A small helical binder has to solve two chemical problems at once on this bacterial transglycosylase. The site mixes greasy side chains with charged ones and exposed backbone, so the binder must cover the former without stranding the polar groups that it pulls away from water.

The target sequence: MQIFGMRKKGKPIIKCDKCNRIINKEKPKWKKVGDIEYYYLKCPRCKAVYTISATDTALRQDIKRFEEMTAKAQGRKPTEKEIQEAQELLQANVARNREIKAQYPLEIKP

The starting binder, with 63 residues in three helices: QLKKYELAFQYAIQGSNLARWYRNYGGSSAEEAEEFLYDFFRKNGLSEDQAEIALDLVEELLN

Backbone model:
């Protein structure tokens, strides 16, 4: 199912903060250190690392729980309360991801 | 620069589930889901540019 309509507007060019190489086409890499799973981008020119996501087991379980909610059609629009509850769950998961990322920064040697 | 879009990346990763939830629930159009998610991103502190990048990333993640 197509989620959005036609979005083929131009997107901003995203550049590496260190060397200004355009990195729009770089695919995220994955790494696990202890209980923390990281998704990160690595600049192919200067090798700078930019962590996108850091999750622990509890956060991954909460994200999966939310994903499972999306599996079932209800045949109607969600109510305002349902919308608010879904938004609050997402906001909480984003906040936890940012906290884990800050507490457990990924270090990758050049 | 990539650092100024960090928040957009964070919300795009989680926002793909919210977009899927809104569309799969039923009764909404693709245009309504896009507007819903854009408004959510803006409410959460993303600028216009950041929200547009987040929407593009959500579309990429879901396709």
């Amino acid at each position: 199912m197509q989620i959005f309509g036609m979005r083929k507007k131009g997107k901003p060019i995203i550049k590496c903060d260190k060397c200004n190489r355009i990195i729009n086409k770089e695919k995220p890499k994955w790494k696990k250190v202890g209980d923390i799973e990281y998704y990160y981008l690595k600049c192919p020119r200067c090798k700078a690392v930019y962590t996108i996501s850091a999750t622990d087991t509890a956060l991954r379980q909460d994200i999966k729980r939310f994903e499972e909610m999306t599996a079932k059609a209800q045949g109607r629009k969600p109510t305002e309360k349902e919308i608010q509850e879904a938004q609050e769950l997402l906001q909480a998961n984003v906040a936890r991801n940012r906290e884990i990322k800050a507490q457990y920064p990924l270090e990758i040697k050049p | 620069q990539l650092k100024k879009y960090e928040l957009a990346f964070q919300y795009a990763i989680q926002g793909s589930n919210l977009a899927r939830w809104y569309r799969n629930y039923g009764g909404s159009s693709a245009e309504e889901a896009e507007e819903f998610l854009y408004d959510f991103f803006r409410k959460n502190g993303l600028s216009e540019d950041q929200a547009e990048i987040a929407l593009d990333l959500v579309e990429e993640l879901l396709n």

All structures and changes in binding here are computational predictions, not measurements. Each round mutates the best binder so far, called the reference, and is compared with it.

## Round 1: L2M and Y25T

What happens with methionine at the start of helix 1 and threonine at its far end?

Result: Predicted binding is stronger, and both mutations enter the reference. M2 keeps leucine's backbone hydrogen bonds to target K15 and D17, and its flexible chain reaches target L41 alongside I14 and Y50. T25 gives up tyrosine's hydrogen bond to target E82, but still touches P78 and pairs with the R76 backbone. Either mutation could supply the gain.

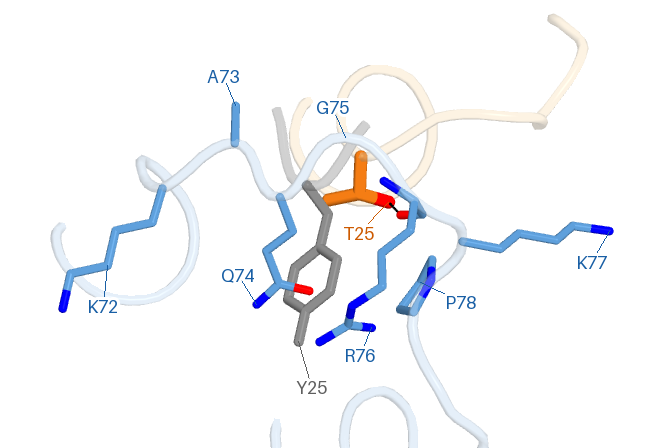
Y25T near target R76 and P78, with the old side chain gray, the new one orange and target residues blue. Only one of the repeated predictions is pictured each time, with dashes for its possible hydrogen bonds; the text follows the consensus of the predictions, so the two can differ.

## Round 2: Q14R and W21M

Can helix 1 take an arginine in its middle and a methionine in place of tryptophan?

Result: The pair scores far below the reference. R14 gains a salt bridge to target E67 but loses glutamine's contacts with F66 and N93. M21 stays against target T70, P78, I83 and A86, though it misses E82. A slim chain probably fills this broad hollow less well than a double ring.

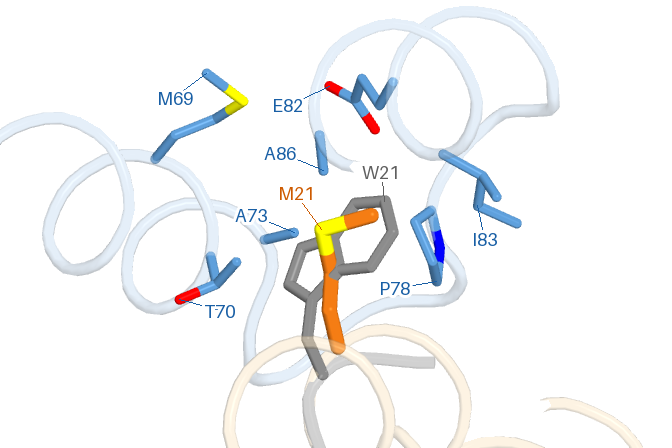
W21M among target T70, P78, E82, I83 and A86.

## Round 3: Y5I and L57Q

How about isoleucine in helix 1 and glutamine in helix 3?

Result: This version is predicted to bind worse. I5 rests on target I14 just as tyrosine does, but polar Q57 abandons leucine's contact with P12. Binder M2 also loses its backbone bond to target K15, so the cost may be spread out.

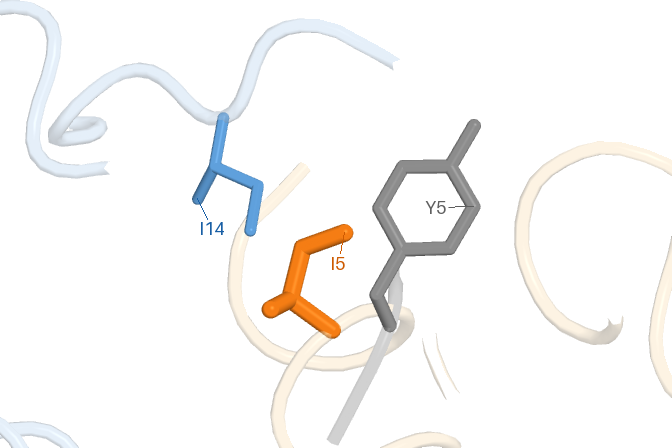
Y5I beside target I14.

## Round 4: M2E and N44Q

What does a negative charge at position 2 do, together with a longer amide in helix 2?

Result: Predicted binding is essentially unchanged, and the reference stays. E2 leaves methionine's greasy patch and backbone bonds for salt bridges with target R98 and K101, perhaps an even trade. Q44 keeps asparagine's hydrogen bond to target Q91.

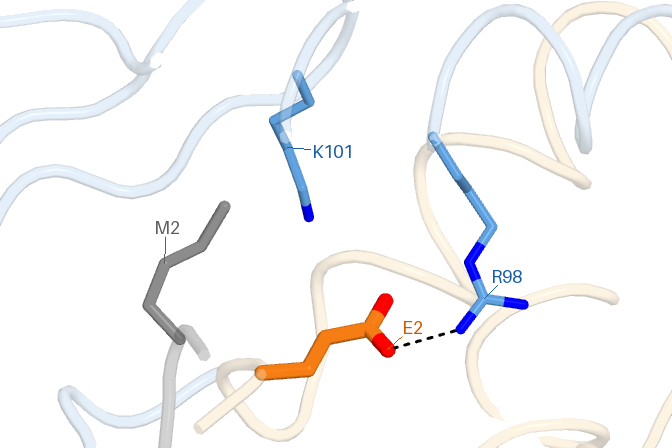
M2E with target R98 and K101, the old binder laid onto the new pose.

## Round 5: Q10S and D56W

What follows from shrinking a polar residue in helix 1 and putting tryptophan in helix 3?

Result: Predicted binding weakens. S10 hydrogen-bonds to target K101, dropping glutamine's bonds to N97 and the I52 backbone. W56 spreads over target K11, P12, I14 and N24 but cannot make aspartate's salt bridge to R7. The added packing apparently fails to repay those polar links.

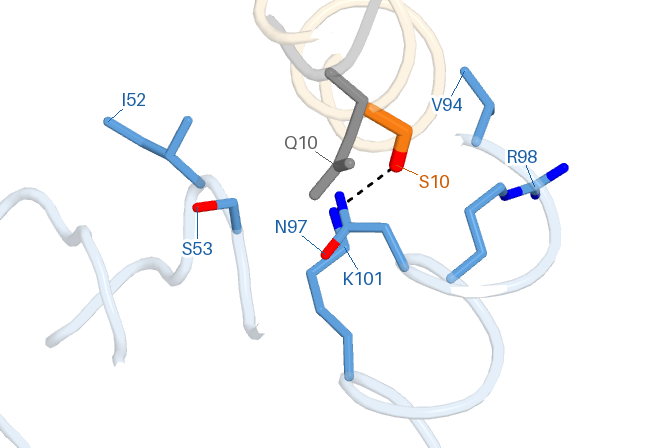
Q10S near target I52, N97, R98 and K101.

## Round 6: A33S and E34G

How does helix 2 fare with serine and glycine side by side?

Result: Predicted binding is much weaker. In the reference, both positions lie against target F4, and E34 forms a salt bridge with R7. Neither replacement keeps a stable contact, and glycine may also loosen the helix.

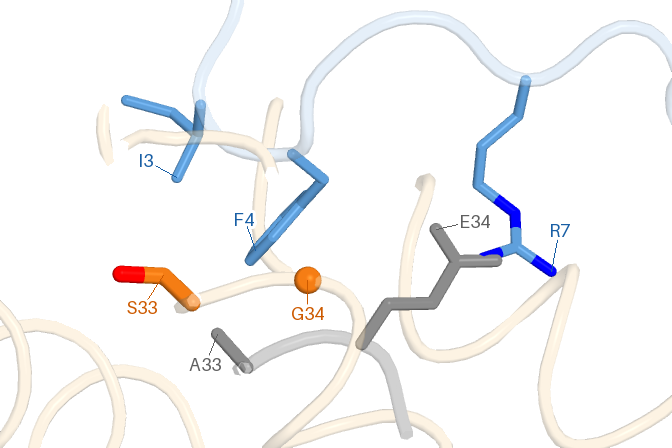
A33S and E34G near target I3, F4 and R7.

## Round 7: L18R and E59K

Is there room for new positive charges in helices 1 and 3?

Result: The design scores far below the reference, and its placement on the target is too uncertain to read contacts from. The old ones suggest two problems: L18 sits against nonpolar target F66 and L90, a poor home for a charge, while E59 lies against target R7, which would likely repel lysine.

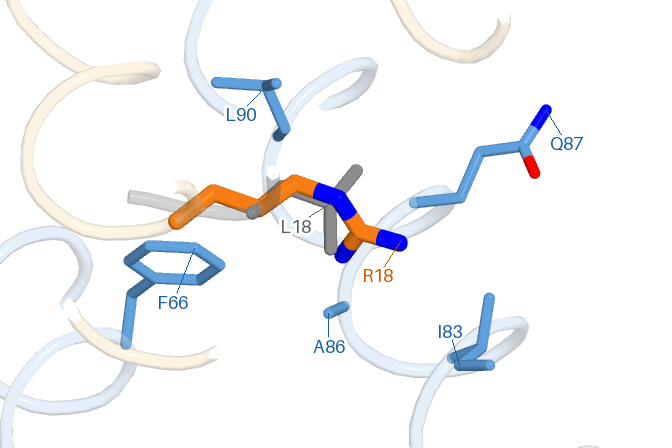
L18R with target F66, A86 and L90.

## Round 8: E31Q and L57F

What about neutralizing a helix 2 glutamate and adding a ring to helix 3?

Result: The mutant is predicted to bind worse. Position 31 has no lasting target contact either way. F57 trades leucine's contact with target P12 for P28 and I52. Both replacements tried at 57 leave P12, hinting that this contact is useful.

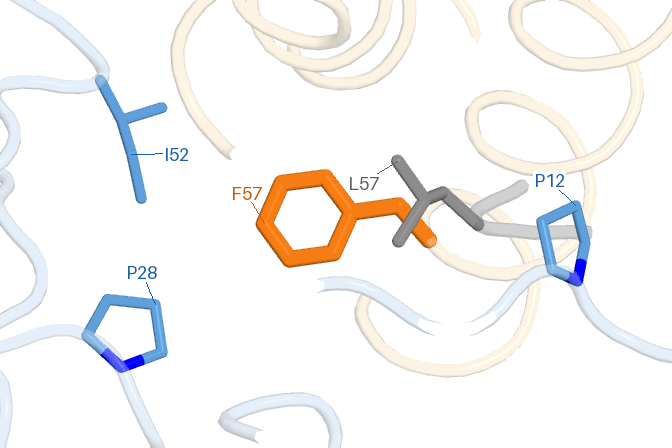
L57F with target P12, P28 and I52.

## Round 9: A33T and D56P

What do threonine in helix 2 and proline in helix 3 bring?

Result: Predicted binding is far weaker. Like serine, T33 loses alanine's contact with target F4. P56 still touches target P12, but the R7 salt bridge is gone, and proline, lacking a backbone NH, may distort the helix.

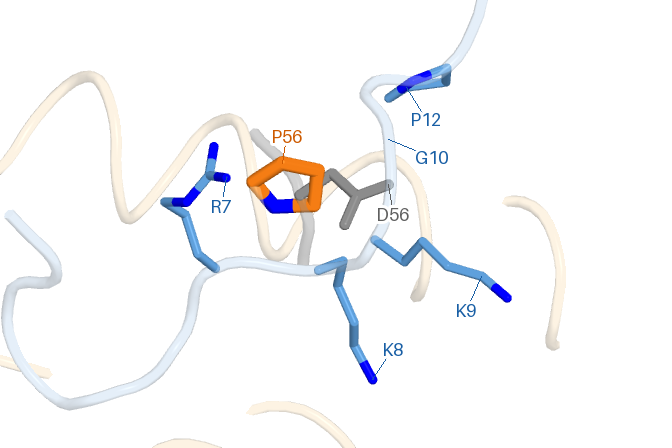
D56P near target R7 and P12.

## Round 10: E31I and E34Y

Can two helix 2 glutamates give way to more hydrophobic side chains?

Result: The pair is predicted to bind much worse. I31 finds target M6, and Y34 lies on target I3 and F4, but glutamate's salt bridge to R7 disappears. Since glycine loses it too, position 34 seems to need charge as well as bulk.

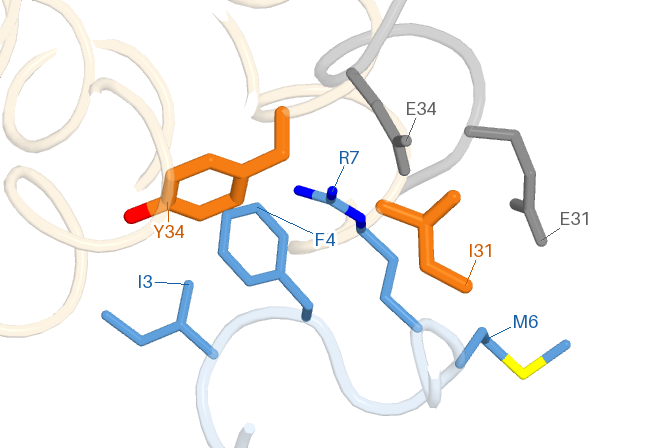
E31I and E34Y by target I3, F4, M6 and R7.

## Round 11: F36W and F40N

What if one helix 2 phenylalanine grows and another becomes small and polar?

Result: The score falls far below the reference's. W36 keeps target I83 but loses Q87. N40 touches only target Q87, whereas phenylalanine also covers L90 and Q91. Uncovering that stretch of target helix is a plausible cost.

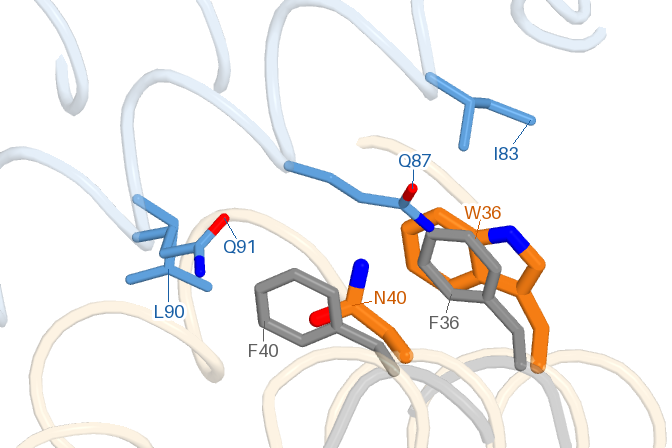
F36W and F40N along target I83, Q87, L90 and Q91.

## Round 12: E59M and E60D

How do neighboring helix 3 glutamates respond when one turns neutral and the other shortens?

Result: Predicted binding is much weaker. M59 loses glutamate's contact with target R7, and D60 only grazes K11. Long acidic side chains may suit this basic loop, though these modest contact changes hardly explain so large a drop.

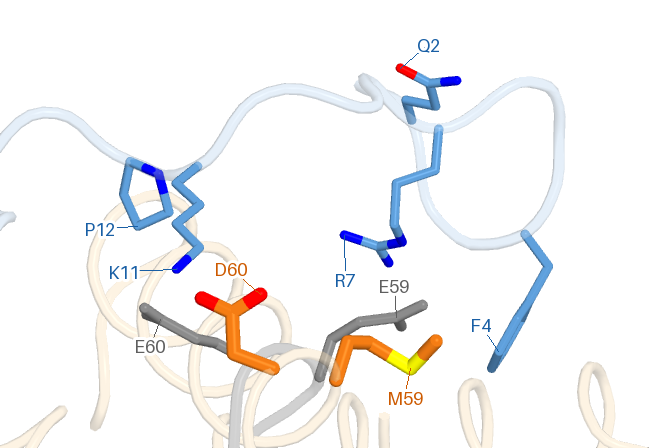
E59M and E60D near target R7 and K11.

## Round 13: G26M and E52D

What comes of replacing a loop glycine and shortening a helix 3 acid?

Result: This design scores well below the reference, a large loss. D52 keeps the salt bridge to target K9 but loses both the salt bridge and the backbone hydrogen bond with R7, probably for lack of reach. M26, like glycine, only brushes target R76 and K77, though it may strain the binder's turn.

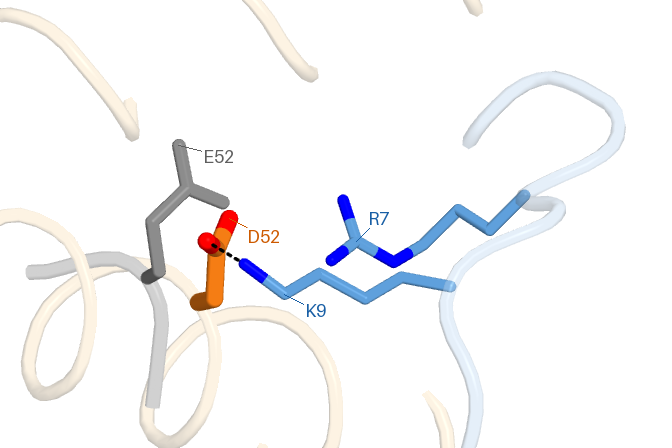
E52D with target R7 and K9.

## Round 14: Q10N and Y11W

How does helix 1 do with a shorter amide next to a larger ring?

Result: The pair is predicted to bind better, and both mutations join the reference. N10 keeps the hydrogen bonds to target N97 and the I52 backbone, and now also nestles against I52. W11 extends tyrosine's coverage of target L90 and V94 to Q91. Nearby, binder E6 gains a hydrogen bond to the target's T51 backbone. A closer fit seems likely, though neither mutation is tested alone.

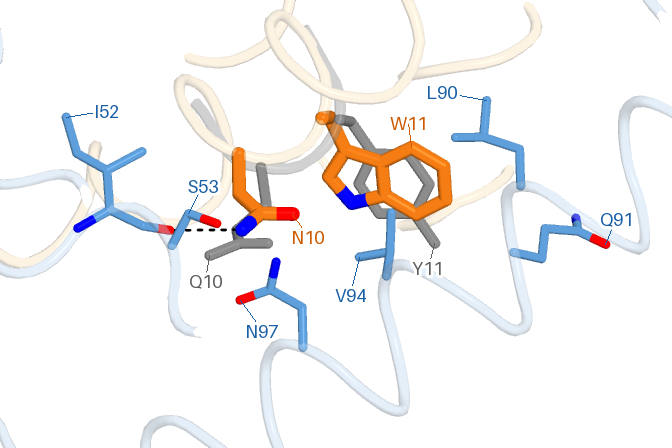
Q10N and Y11W with target I52, L90, Q91, V94 and N97.

## Round 15: Q1H and N17G

What happens with histidine at the N-terminus and glycine within helix 1?

Result: Predicted binding is weaker. H1 touches target K15 and D17 and hydrogen-bonds to N20, all of which glutamine only skims. Position 17 has little contact before or after, but glycine may destabilize the helix, and binder N10 loses its bond to target I52.

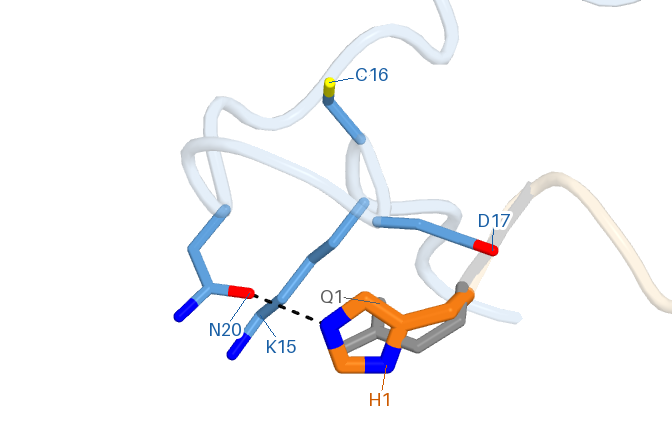
Q1H near target K15, D17 and N20.

## Round 16: Q14R and G15A

How does arginine at 14 fare with an alanine next door?

Result: It scores below the reference. R14 keeps glutamine's contact with target V94 and adds I63, while position 15 remains marginal. These contacts do not explain the loss. Both designs carrying R14 do worse, so a charge may be unwelcome here, but it is never tested alone.

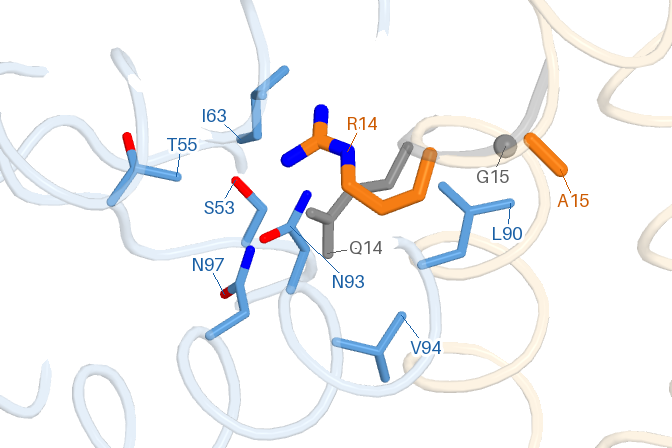
Q14R and G15A near target I63, L90 and V94.

## What the target wants

The best design comes from round 14 and carries L2M, Y25T, Q10N and Y11W. It is predicted to bind far better than the starting binder, with a confidently modelled interface.

Its sequence: QMKKYELAFNWAIQGSNLARWYRNTGGSSAEEAEEFLYDFFRKNGLSEDQAEIALDLVEELLN

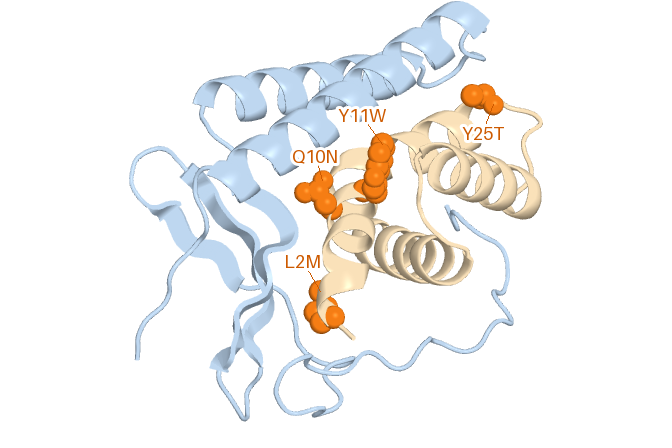
The final complex, with the target pale blue, the binder pale orange and side chains changed from the start as orange spheres.

Although every mutation is tested with a partner, some patterns emerge. Against the target's helices, the predictions favor aromatic side chains at binder positions 11, 21, 36 and 40, covering the surface from P78 to V94, with leucine kept at 18. Position 10 suits an amide that bonds to target I52 and N97. Position 2 is more adaptable, with methionine and glutamate finding different partners.

At the target's N-terminal loop, the predictions favor a small alanine at binder 33 against F4, and acids around R7: glutamates at 34, 52 and 59, and aspartate at 56. They argue against removing or shortening those acids, even for extra packing, against arginine at 14 or 18, and against putting glycine or proline into the helices.